The target is the small ribosomal subunit protein eS12: MAEEGIAAGGVMDVNTALQEVLKTALIHDGLARGIREAAKALDKRQAHLCVLASNCDEPMYVKLVEALCAEHQINLIKVDDNKKLGEWVGLCKIDREGKPRKVVGCSCVVVKDYGKESQAKDVIEEYFKCKK

The starting antibody Fv, with VH and VL each numbered sequentially: VH: EVQLQQSGPELVQPGASVKISCKTSGYTFTSYYMHWVKQSHGKSLEWIGGIRPGDGSTSYKQSFKDKATLTVDKSSSTAYMELNSLTSEDSAVYYCATALFRYWGQGTLVTVSA VL: DILLTQSPAILSVSPGERVSFSCRASQSVLFLLHWFQQRINGSPRLLIEYTDDLLSGIPSRFSGSGSGTDFTLTINSVESEDIADYYCQQSFQLPRTFGSGTKLEIK

Co-folded model of the target and the binder:
């Protein structure tokens, strides 16, 4: 068993760590974004972490993701808001000028490759060790 | 280059058992579920069950739970299915398949004679 | 168990024609519907996974569409090598189930 926030100077909450892990994975092209791509990555055993928005109103998709995570023993964490998840993982439409036009909600994201080692990744891994 | 090589055809008497092998090469054996599928002559495909080679855990269609036993030998990258208490209704071609059904064995004909 | 019903049981077409195979599920399988080809004396061959994802090495004349309970496999211009049985399969839940099959014949 490991303690969260062990060092006073190194404390990072799980929500902040999650955002950083997702951004790092995105930069390294290590995310599967959206329910279809996430489910495929889970099926193919490419996943290390699954993030599911709790405000998803599609109960069959939620059932599917939860079943796949349980079947393949993939760590699952829920977040409150699919629009925030979409922002964190860069789901926006890019116009001709390269500017984001609109943030698209994302109900599910899978991390296939964390990219690099980080304090944020360590926080997430310790969170799941304590939770079991 | 992925190959699933099944054991040859079996002619058996009612009440007997048969064990079909599926030897694999060209991929990492423990990375994927191994599935077994039955096809009676002129009929559709029927999923029997699957086994996770890394830990040996199994899942069966309910109708095959007392009929089939799935095992693996990791050292030889070989999966096995044993069918017991054979009847004429068990006469069929049996396939192994893996990697989300991307790779299939050639099939093993089991014939249960009267 | 999820029942997959394929129609028609037999399709008979001329070379070069467009043909469509229907698969209907007894309940939603979302997008977890896959298509297989089985030639005479052959093993099943995966053509399309997840409704419309064409496998590497499968000719582009094959395509898939649909969602939920209604799915379609299409061959844009049938060739003689396409003579086979075609099956749909769902991976939404256990037990995995296959459709009843459609036989393609070339006139």
């Amino acid at each position: 068993m490991a303690e969260e926030g062990i060092a006073a100077g190194g404390v990072m909450d799980v929500n902040t760590a999650l955002q950083e892990v997702l951004k790092t994975a995105l930069i390294h092209d290590g995310l599967a974004r959206g329910i279809r791509e996430a489910a495929k990555a889970l099926d193919k055993r490419q996943a290390h972490l699954c993030v599911l928005a709790s405000n998803c109103d599609e109960p069959m998709y939620v059932k599917l993701v939860e079943a796949l995570c349980a079947e393949h023993q993939i760590n699952l964490i829920k977040v409150d808001d699919n629009k925030k998840l979409g922002e964190w993982v860069g789901l926006c439409k890019i116009d001709r000028e390269g500017k984001p036009r609109k943030v698209v909600g994302c109900s599910c994201v899978v991390v296939k490759d964390y990219g690099k080692e980080s304090q944020a990744k360590d926080v997430i891994e310790e969170y799941f060790k304590c939770k079991k | 280059e992925v190959q699933l090589q099944q054991s040859g055809p079996e002619l058996v008497q009612p009440g007997a058992s048969v064990k079909i092998s599926c030897k694999t090469s060209g991929y990492t054996f423990t990375s994927y579920y191994m599935h077994w599928v039955k096809q009676s002559h002129g009929k559709s495909l029927e999923w029997i069950g699957g086994i996770r080679p890394g830990d040996g855990s199994t899942s069966y269609k309910q109708s095959f739970k007392d009929k089939a036993t799935l095992t693996v030998d990791k050292s030889s990258s070989t999966a096995y299915m044993e069918l017991n208490s054979l009847t004429s209704e068990d006469s069929a071609v049996y396939y192994c398949a893996t990697a989300l059904f991307r790779y299939w064995g050639q099939g093993t004909l089991v014939t249960v004679s009267a | 168990d999820i029942l997959l019903t394929q129609s028609p049981a037999i399709l008979s077409v001329s070379p070069g024609e467009r043909v469509s195979f229907s698969c209907r599920a007894s309940q939603s399988v979302l997008f977890l519907l896959h298509w297989f080809q089985q030639r005479i004396n052959g093993s099943p061959r995966l053509l399309i996974e997840y409704t419309d994802d064409l496998l590497s090495g499968i000719p582009s004349r094959f395509s898939g569409s649909g969602s939920g309970t209604d799915f379609t496999l299409t061959i844009n211009s049938v060739e003689s090598e396409d003579i086979a049985d075609y099956y749909c399969q769902q991976s939404f839940q256990l037990p995995r189930t296959f459709g009843s099959g459609t036989k393609l014949e070339i006139k």

All structures and binding outcomes here are computed predictions rather than measurements.

## Design 1: VL 32, 50 and 53

This design changes VL leucine 32 to histidine, tyrosine 50 to histidine and aspartate 53 to threonine, and its engagement with the target likely fades sharply. In the starting design, our first reference, VL Leu32 rests against the target's Leu64, VL Tyr50 hydrogen-bonds to its Asp43, and VL Asp53 pairs with its Arg36 and Lys40. The variant has no reliable pose, and no single change can be blamed.

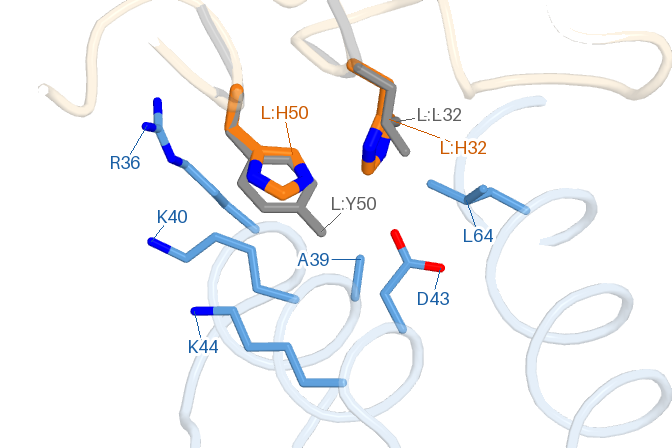
VL histidines 32 and 50 overlaid on the reference pose near the target's Asp43 and Leu64, with old side chains gray, new ones orange and target residues blue. These views use one predicted model apiece and draw its polar contacts as dashes; the text counts only contacts that most of the models share.

## Design 2: VH 30, VL 50 and 53

When VH threonine 30 to aspartate, VL tyrosine 50 to leucine and VL aspartate 53 to tyrosine are introduced, the predicted complex is much weaker. VH Thr30 only grazes the target's Arg45, but the VL changes remove a hydrogen-bonding hydroxyl and a charge-pairing carboxylate. Those losses may explain why no convincing pose emerges.

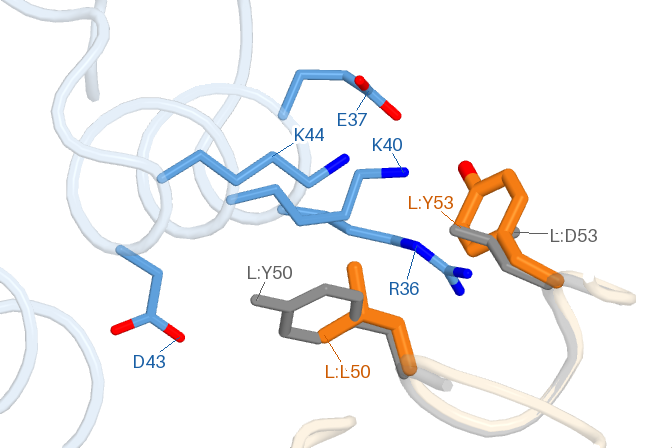
VL leucine 50 and tyrosine 53 overlaid on the reference pose near the target's Arg36, Lys40 and Asp43.

## Design 3: VL 32

Predicted binding with VL leucine 32 to isoleucine worsens greatly. The leucine meets the target's Leu64 on a helix, whereas its isomer yields no dependable pose. Since both are hydrophobic, I suspect that branching next to the backbone fits poorly here.

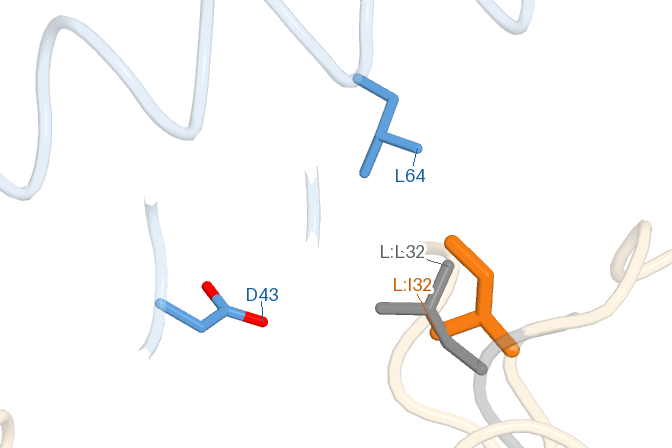
VL leucine 32 to isoleucine, beside the target's Asp43 and Leu64.

## Design 4: VL 32

Versus the reference, VL leucine 32 to tryptophan is predicted to bind far worse. The model cannot place this variant with confidence. A rigid indole is probably too bulky for the space beside the target's Leu64.

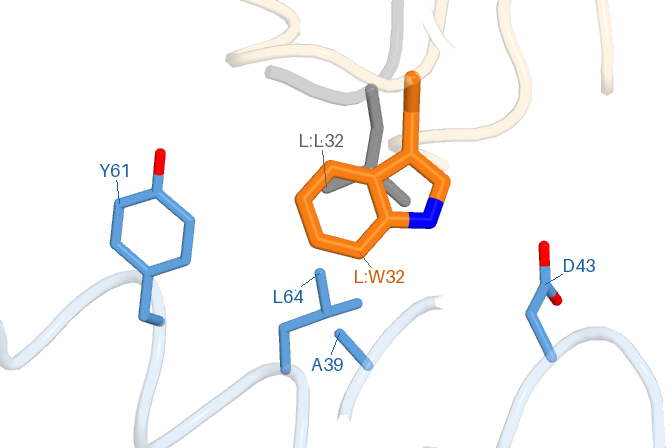
VL leucine 32 to tryptophan, near the target's Ala39, Asp43, Tyr61 and Leu64.

## Design 5: VL 31

With VL phenylalanine 31 changed to isoleucine, engagement likely falls away steeply. The ring lies against the target's Arg36, Lys40 and Tyr61, bridging two helices. Isoleucine gives no settled pose, perhaps because it lacks that reach and flat face.

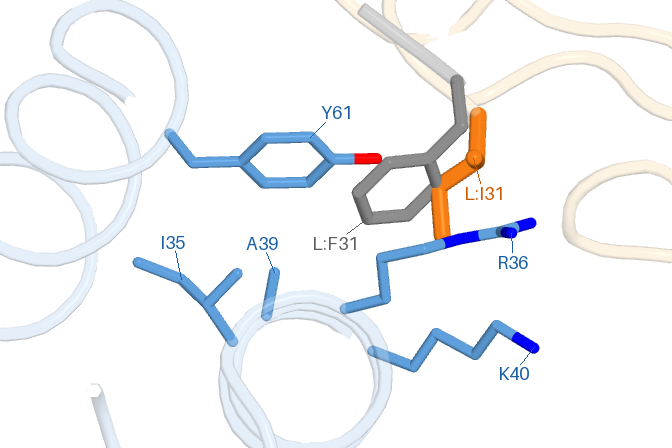
VL phenylalanine 31 to isoleucine, among the target's Arg36, Lys40 and Tyr61.

## Design 6: VL 28, 32 and 50

When VL serine 28 to aspartate, leucine 32 to tryptophan and tyrosine 50 to phenylalanine are combined, the modelled complex is far weaker. There is no trustworthy pose. The changes put a charge where serine touches the target's Met60 and remove the hydroxyl serving its Asp43, but the tryptophan is damaging alone, so we learn little about the other two.

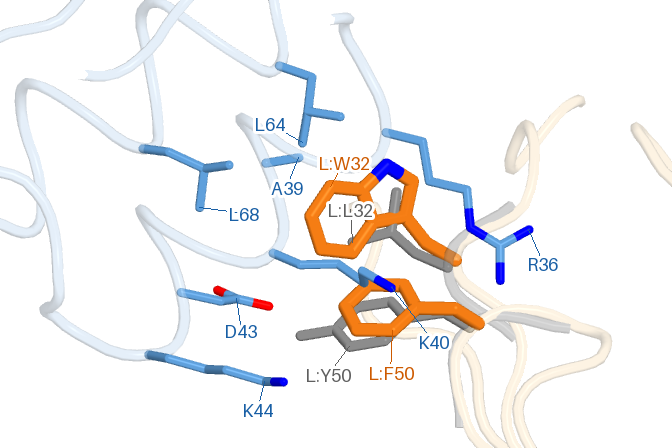
VL tryptophan 32 and phenylalanine 50 overlaid on the reference pose near the target's Lys40, Asp43 and Leu64.

## Design 7: VL 94

Predicted binding with VL leucine 94 to lysine improves. This CDR-L3 leucine makes no lasting contact, while the long, positively charged lysine forms a salt bridge with the target's Glu71. An idle position apparently gains a partner, and this design becomes the reference.

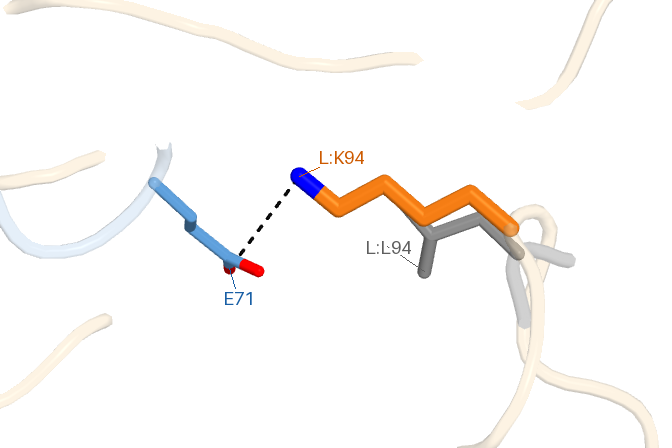
VL leucine 94 to lysine, with the target's Glu71.

## Design 8: VL 30

Against the new reference, VL leucine 30 to isoleucine is expected to bind worse. Leucine touches the target's Met60, Tyr61 and Leu64, and isoleucine keeps the first two but loses Leu64. Moving the branch seems to leave this hydrophobic patch less well covered.

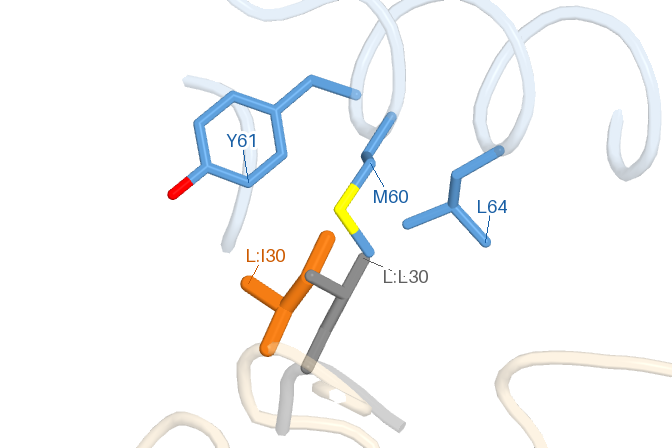
VL leucine 30 to isoleucine, against the target's Met60, Tyr61 and Leu64.

## Design 9: VH 100

With VH leucine 100 changed to asparagine, engagement likely remains steady. In CDR-H3, packing against the target's Lys44 gives way to a glancing touch on Asp43 and Lys44. Elsewhere, VH Arg52 and Asp55 pick up the target's Gln73, and VL Arg96 pairs with its Asp43, which may compensate. The reference stays as it is.

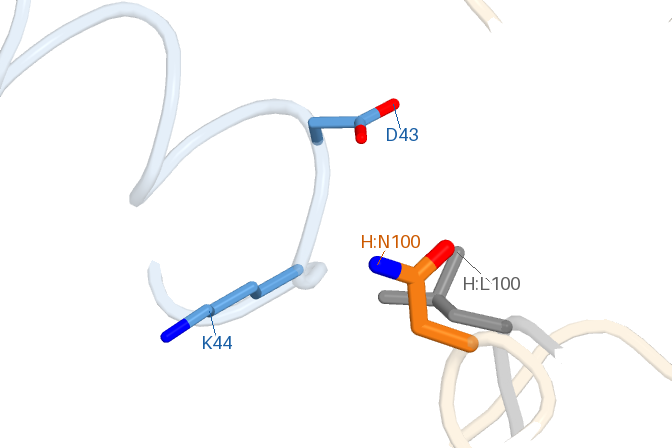
VH leucine 100 to asparagine, near the target's Asp43 and Lys44.

## Design 10: VL 30

When VL leucine 30 to proline is introduced, the predicted complex is much weaker. No credible pose replaces leucine's fit against the target's Met60, Tyr61 and Leu64. Proline is shorter and constrains the backbone, so it may also distort CDR-L1.

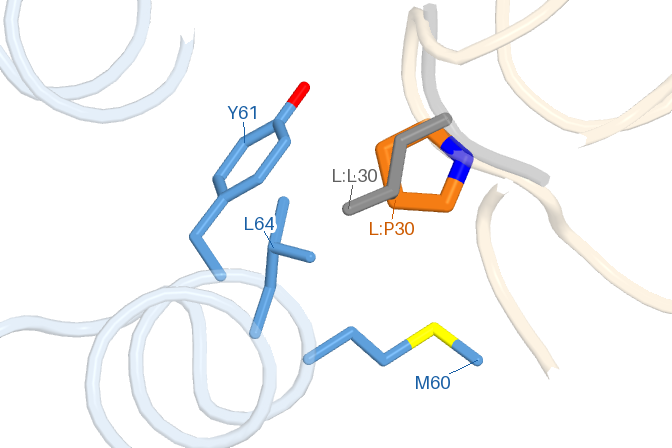
VL leucine 30 to proline, beside the target's Met60, Tyr61 and Leu64.

## Design 11: VL 32

Computed binding with VL leucine 32 to methionine improves. Both residues contact the target's Leu64. Nearby, VL Asp53 regains a salt bridge to the target's Arg36, while VL Phe31 loses touch with its Lys40. A flexible, unbranched chain plausibly settles where isoleucine and tryptophan cannot. The methionine joins VL Lys94 in the reference.

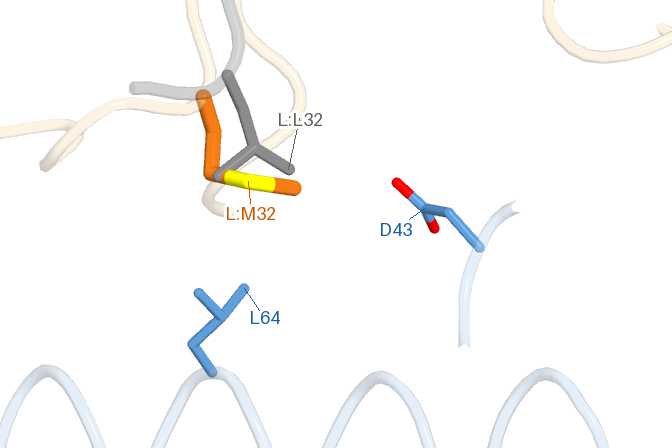
VL leucine 32 to methionine, beside the target's Asp43 and Leu64.

## Design 12: VH 100, VL 30 and 92

Versus the reference, VH leucine 100 to isoleucine with VL leucine 30 to phenylalanine and VL phenylalanine 92 to tyrosine is predicted to bind far worse. The first two keep their partners, but VL Tyr92 loses the target's Met60 and Lys63, retaining only Leu64. VL Arg96 gains a salt bridge to the target's Glu71. The lost packing is a plausible cause, though these changes are not tested separately.

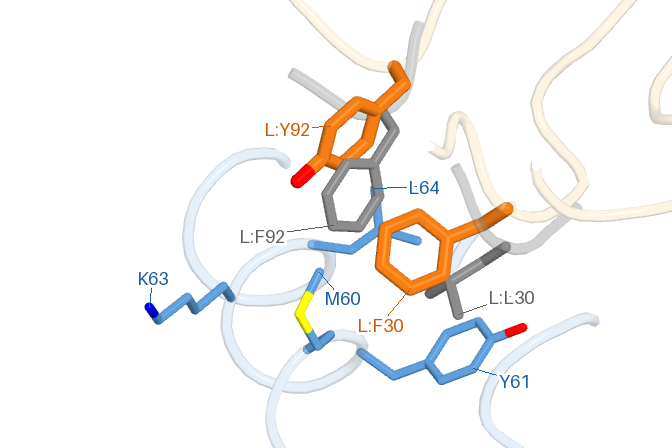
VL phenylalanine 30 and tyrosine 92, near the target's Met60, Tyr61, Lys63 and Leu64.

## Design 13: VL 31

With VL phenylalanine 31 changed to tyrosine, engagement likely fades markedly. Phenylalanine here sits against the target's Arg36, Ala39 and Leu64. Tyrosine stays on Arg36 and hydrogen-bonds to the backbone of Ile35 and Arg36, but loses Ala39 and Leu64. Accommodating the hydroxyl appears to cost more in nonpolar packing than the new bonds repay.

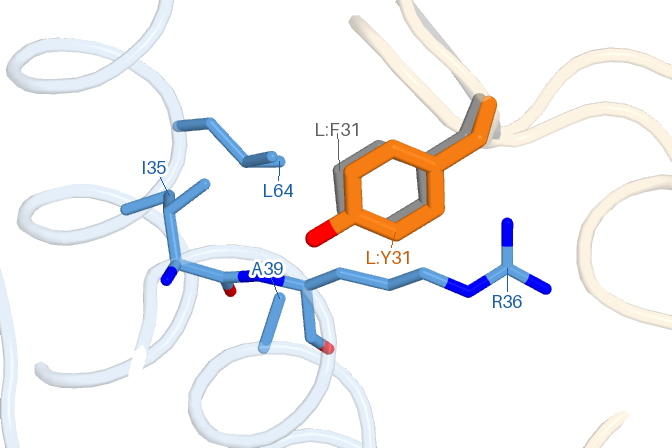
VL phenylalanine 31 to tyrosine, among the target's Ile35, Arg36, Ala39 and Leu64.

## Design 14: VL 50

When VL tyrosine 50 to lysine is introduced, the modelled complex is weaker. Lysine keeps the backbone hydrogen bond to the target's Arg36, still lies along Lys40 and forms a salt bridge with Asp43. Other contacts shift both ways, with VH Leu100 leaving the target's Lys44. The contacts do not clearly explain the decline, although a positive charge may sit poorly on this largely basic helix.

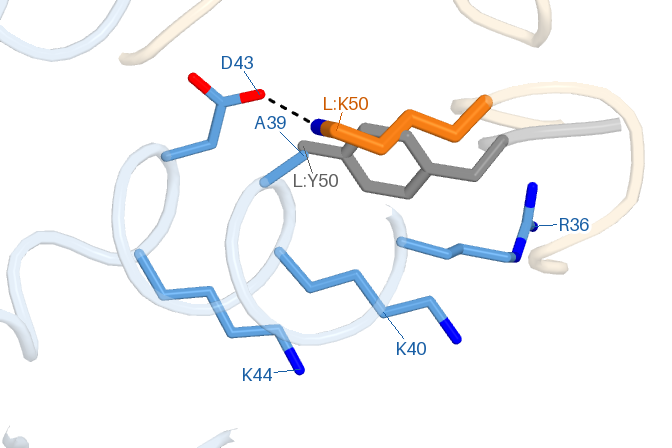
VL tyrosine 50 to lysine, along the target's Arg36, Lys40, Asp43 and Lys44.

## Design 15: VH 31

Predicted binding with VH serine 31 to aspartate holds. Either residue hydrogen-bonds through its backbone to the target's loop residue Arg45, which may be why the side chain matters little. VH Arg52 no longer crowds Arg45, without evident benefit, and the change is not kept.

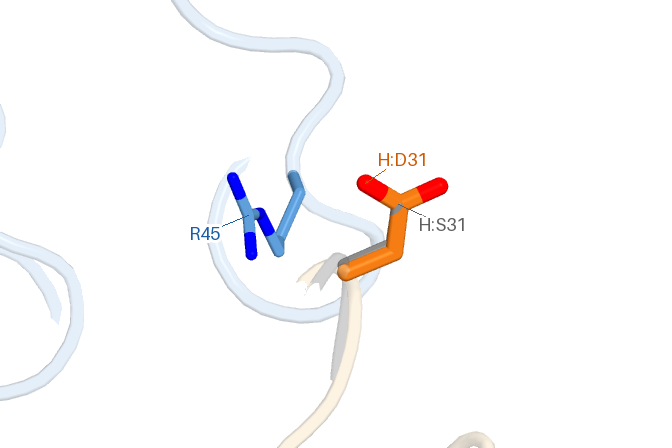
VH serine 31 to aspartate, beside the target's Arg45.

## Design 16: VH 32, 33 and 100

Versus the reference, VH tyrosine 32 to histidine, tyrosine 33 to phenylalanine and leucine 100 to asparagine together are predicted to bind better. VH 32 still only brushes the target's Arg45. VH Phe33 lies against the target's Glu71 and His72, where tyrosine had no stable contact, and VH Asn100 trades packing for a hydrogen bond to the backbone of its Asp43. VL Tyr50 also picks up the target's Lys44. The asparagine alone was neutral in an earlier background, and no single change can take the credit. All three are kept.

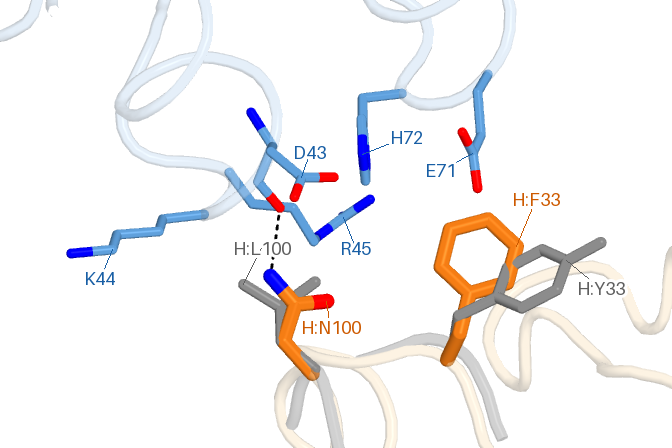
VH phenylalanine 33 and asparagine 100, near the target's Asp43, Lys44, Glu71 and His72.

## What this target wants

Design 16 is the best overall, carrying VL Met32 and Lys94 with VH His32, Phe33 and Asn100. It has a confidently modelled interface and is predicted to bind far better than the start.

Its sequence is: VH: EVQLQQSGPELVQPGASVKISCKTSGYTFTSHFMHWVKQSHGKSLEWIGGIRPGDGSTSYKQSFKDKATLTVDKSSSTAYMELNSLTSEDSAVYYCATANFRYWGQGTLVTVSA VL: DILLTQSPAILSVSPGERVSFSCRASQSVLFMLHWFQQRINGSPRLLIEYTDDLLSGIPSRFSGSGSGTDFTLTINSVESEDIADYYCQQSFQKPRTFGSGTKLEIK

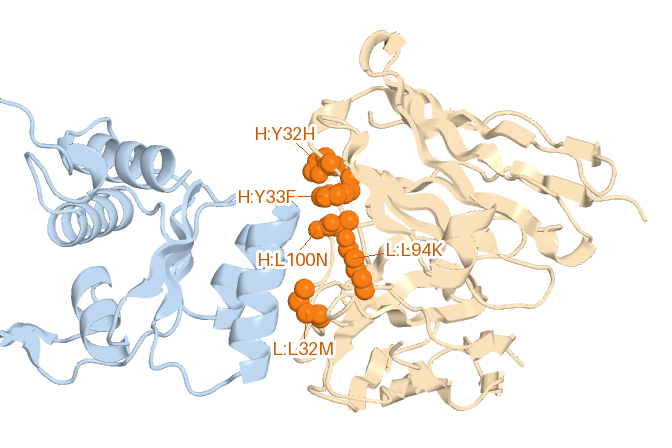
The final complex, with the target pale blue, the binder pale orange and side chains that differ from the start as orange spheres.

The predictions favor closely fitted hydrophobic side chains over the target's Met60, Tyr61 and Leu64: leucine at VL 30, phenylalanine at VL 31, methionine at VL 32 and probably phenylalanine at VL 92. Along the helix from Arg36 to Lys44, they favor tyrosine at VL 50, bonded to the target's Asp43, while acidic VL Glu49, Asp52 and Asp53 meet the positive charges.

Near the target's Glu71, lysine at VL 94 helps in prediction, although its salt bridge is not evident in the final model. VH Phe33 and Asn100 are favored only in combination with VH His32, while VH 31 accepts serine or aspartate.

The predictions argue against isoleucine anywhere at VL 30 to 32, proline at VL 30, tyrosine at VL 31, tryptophan at VL 32 and lysine at VL 50. In this region, even a conservative change or an added polar bond can lower predicted binding.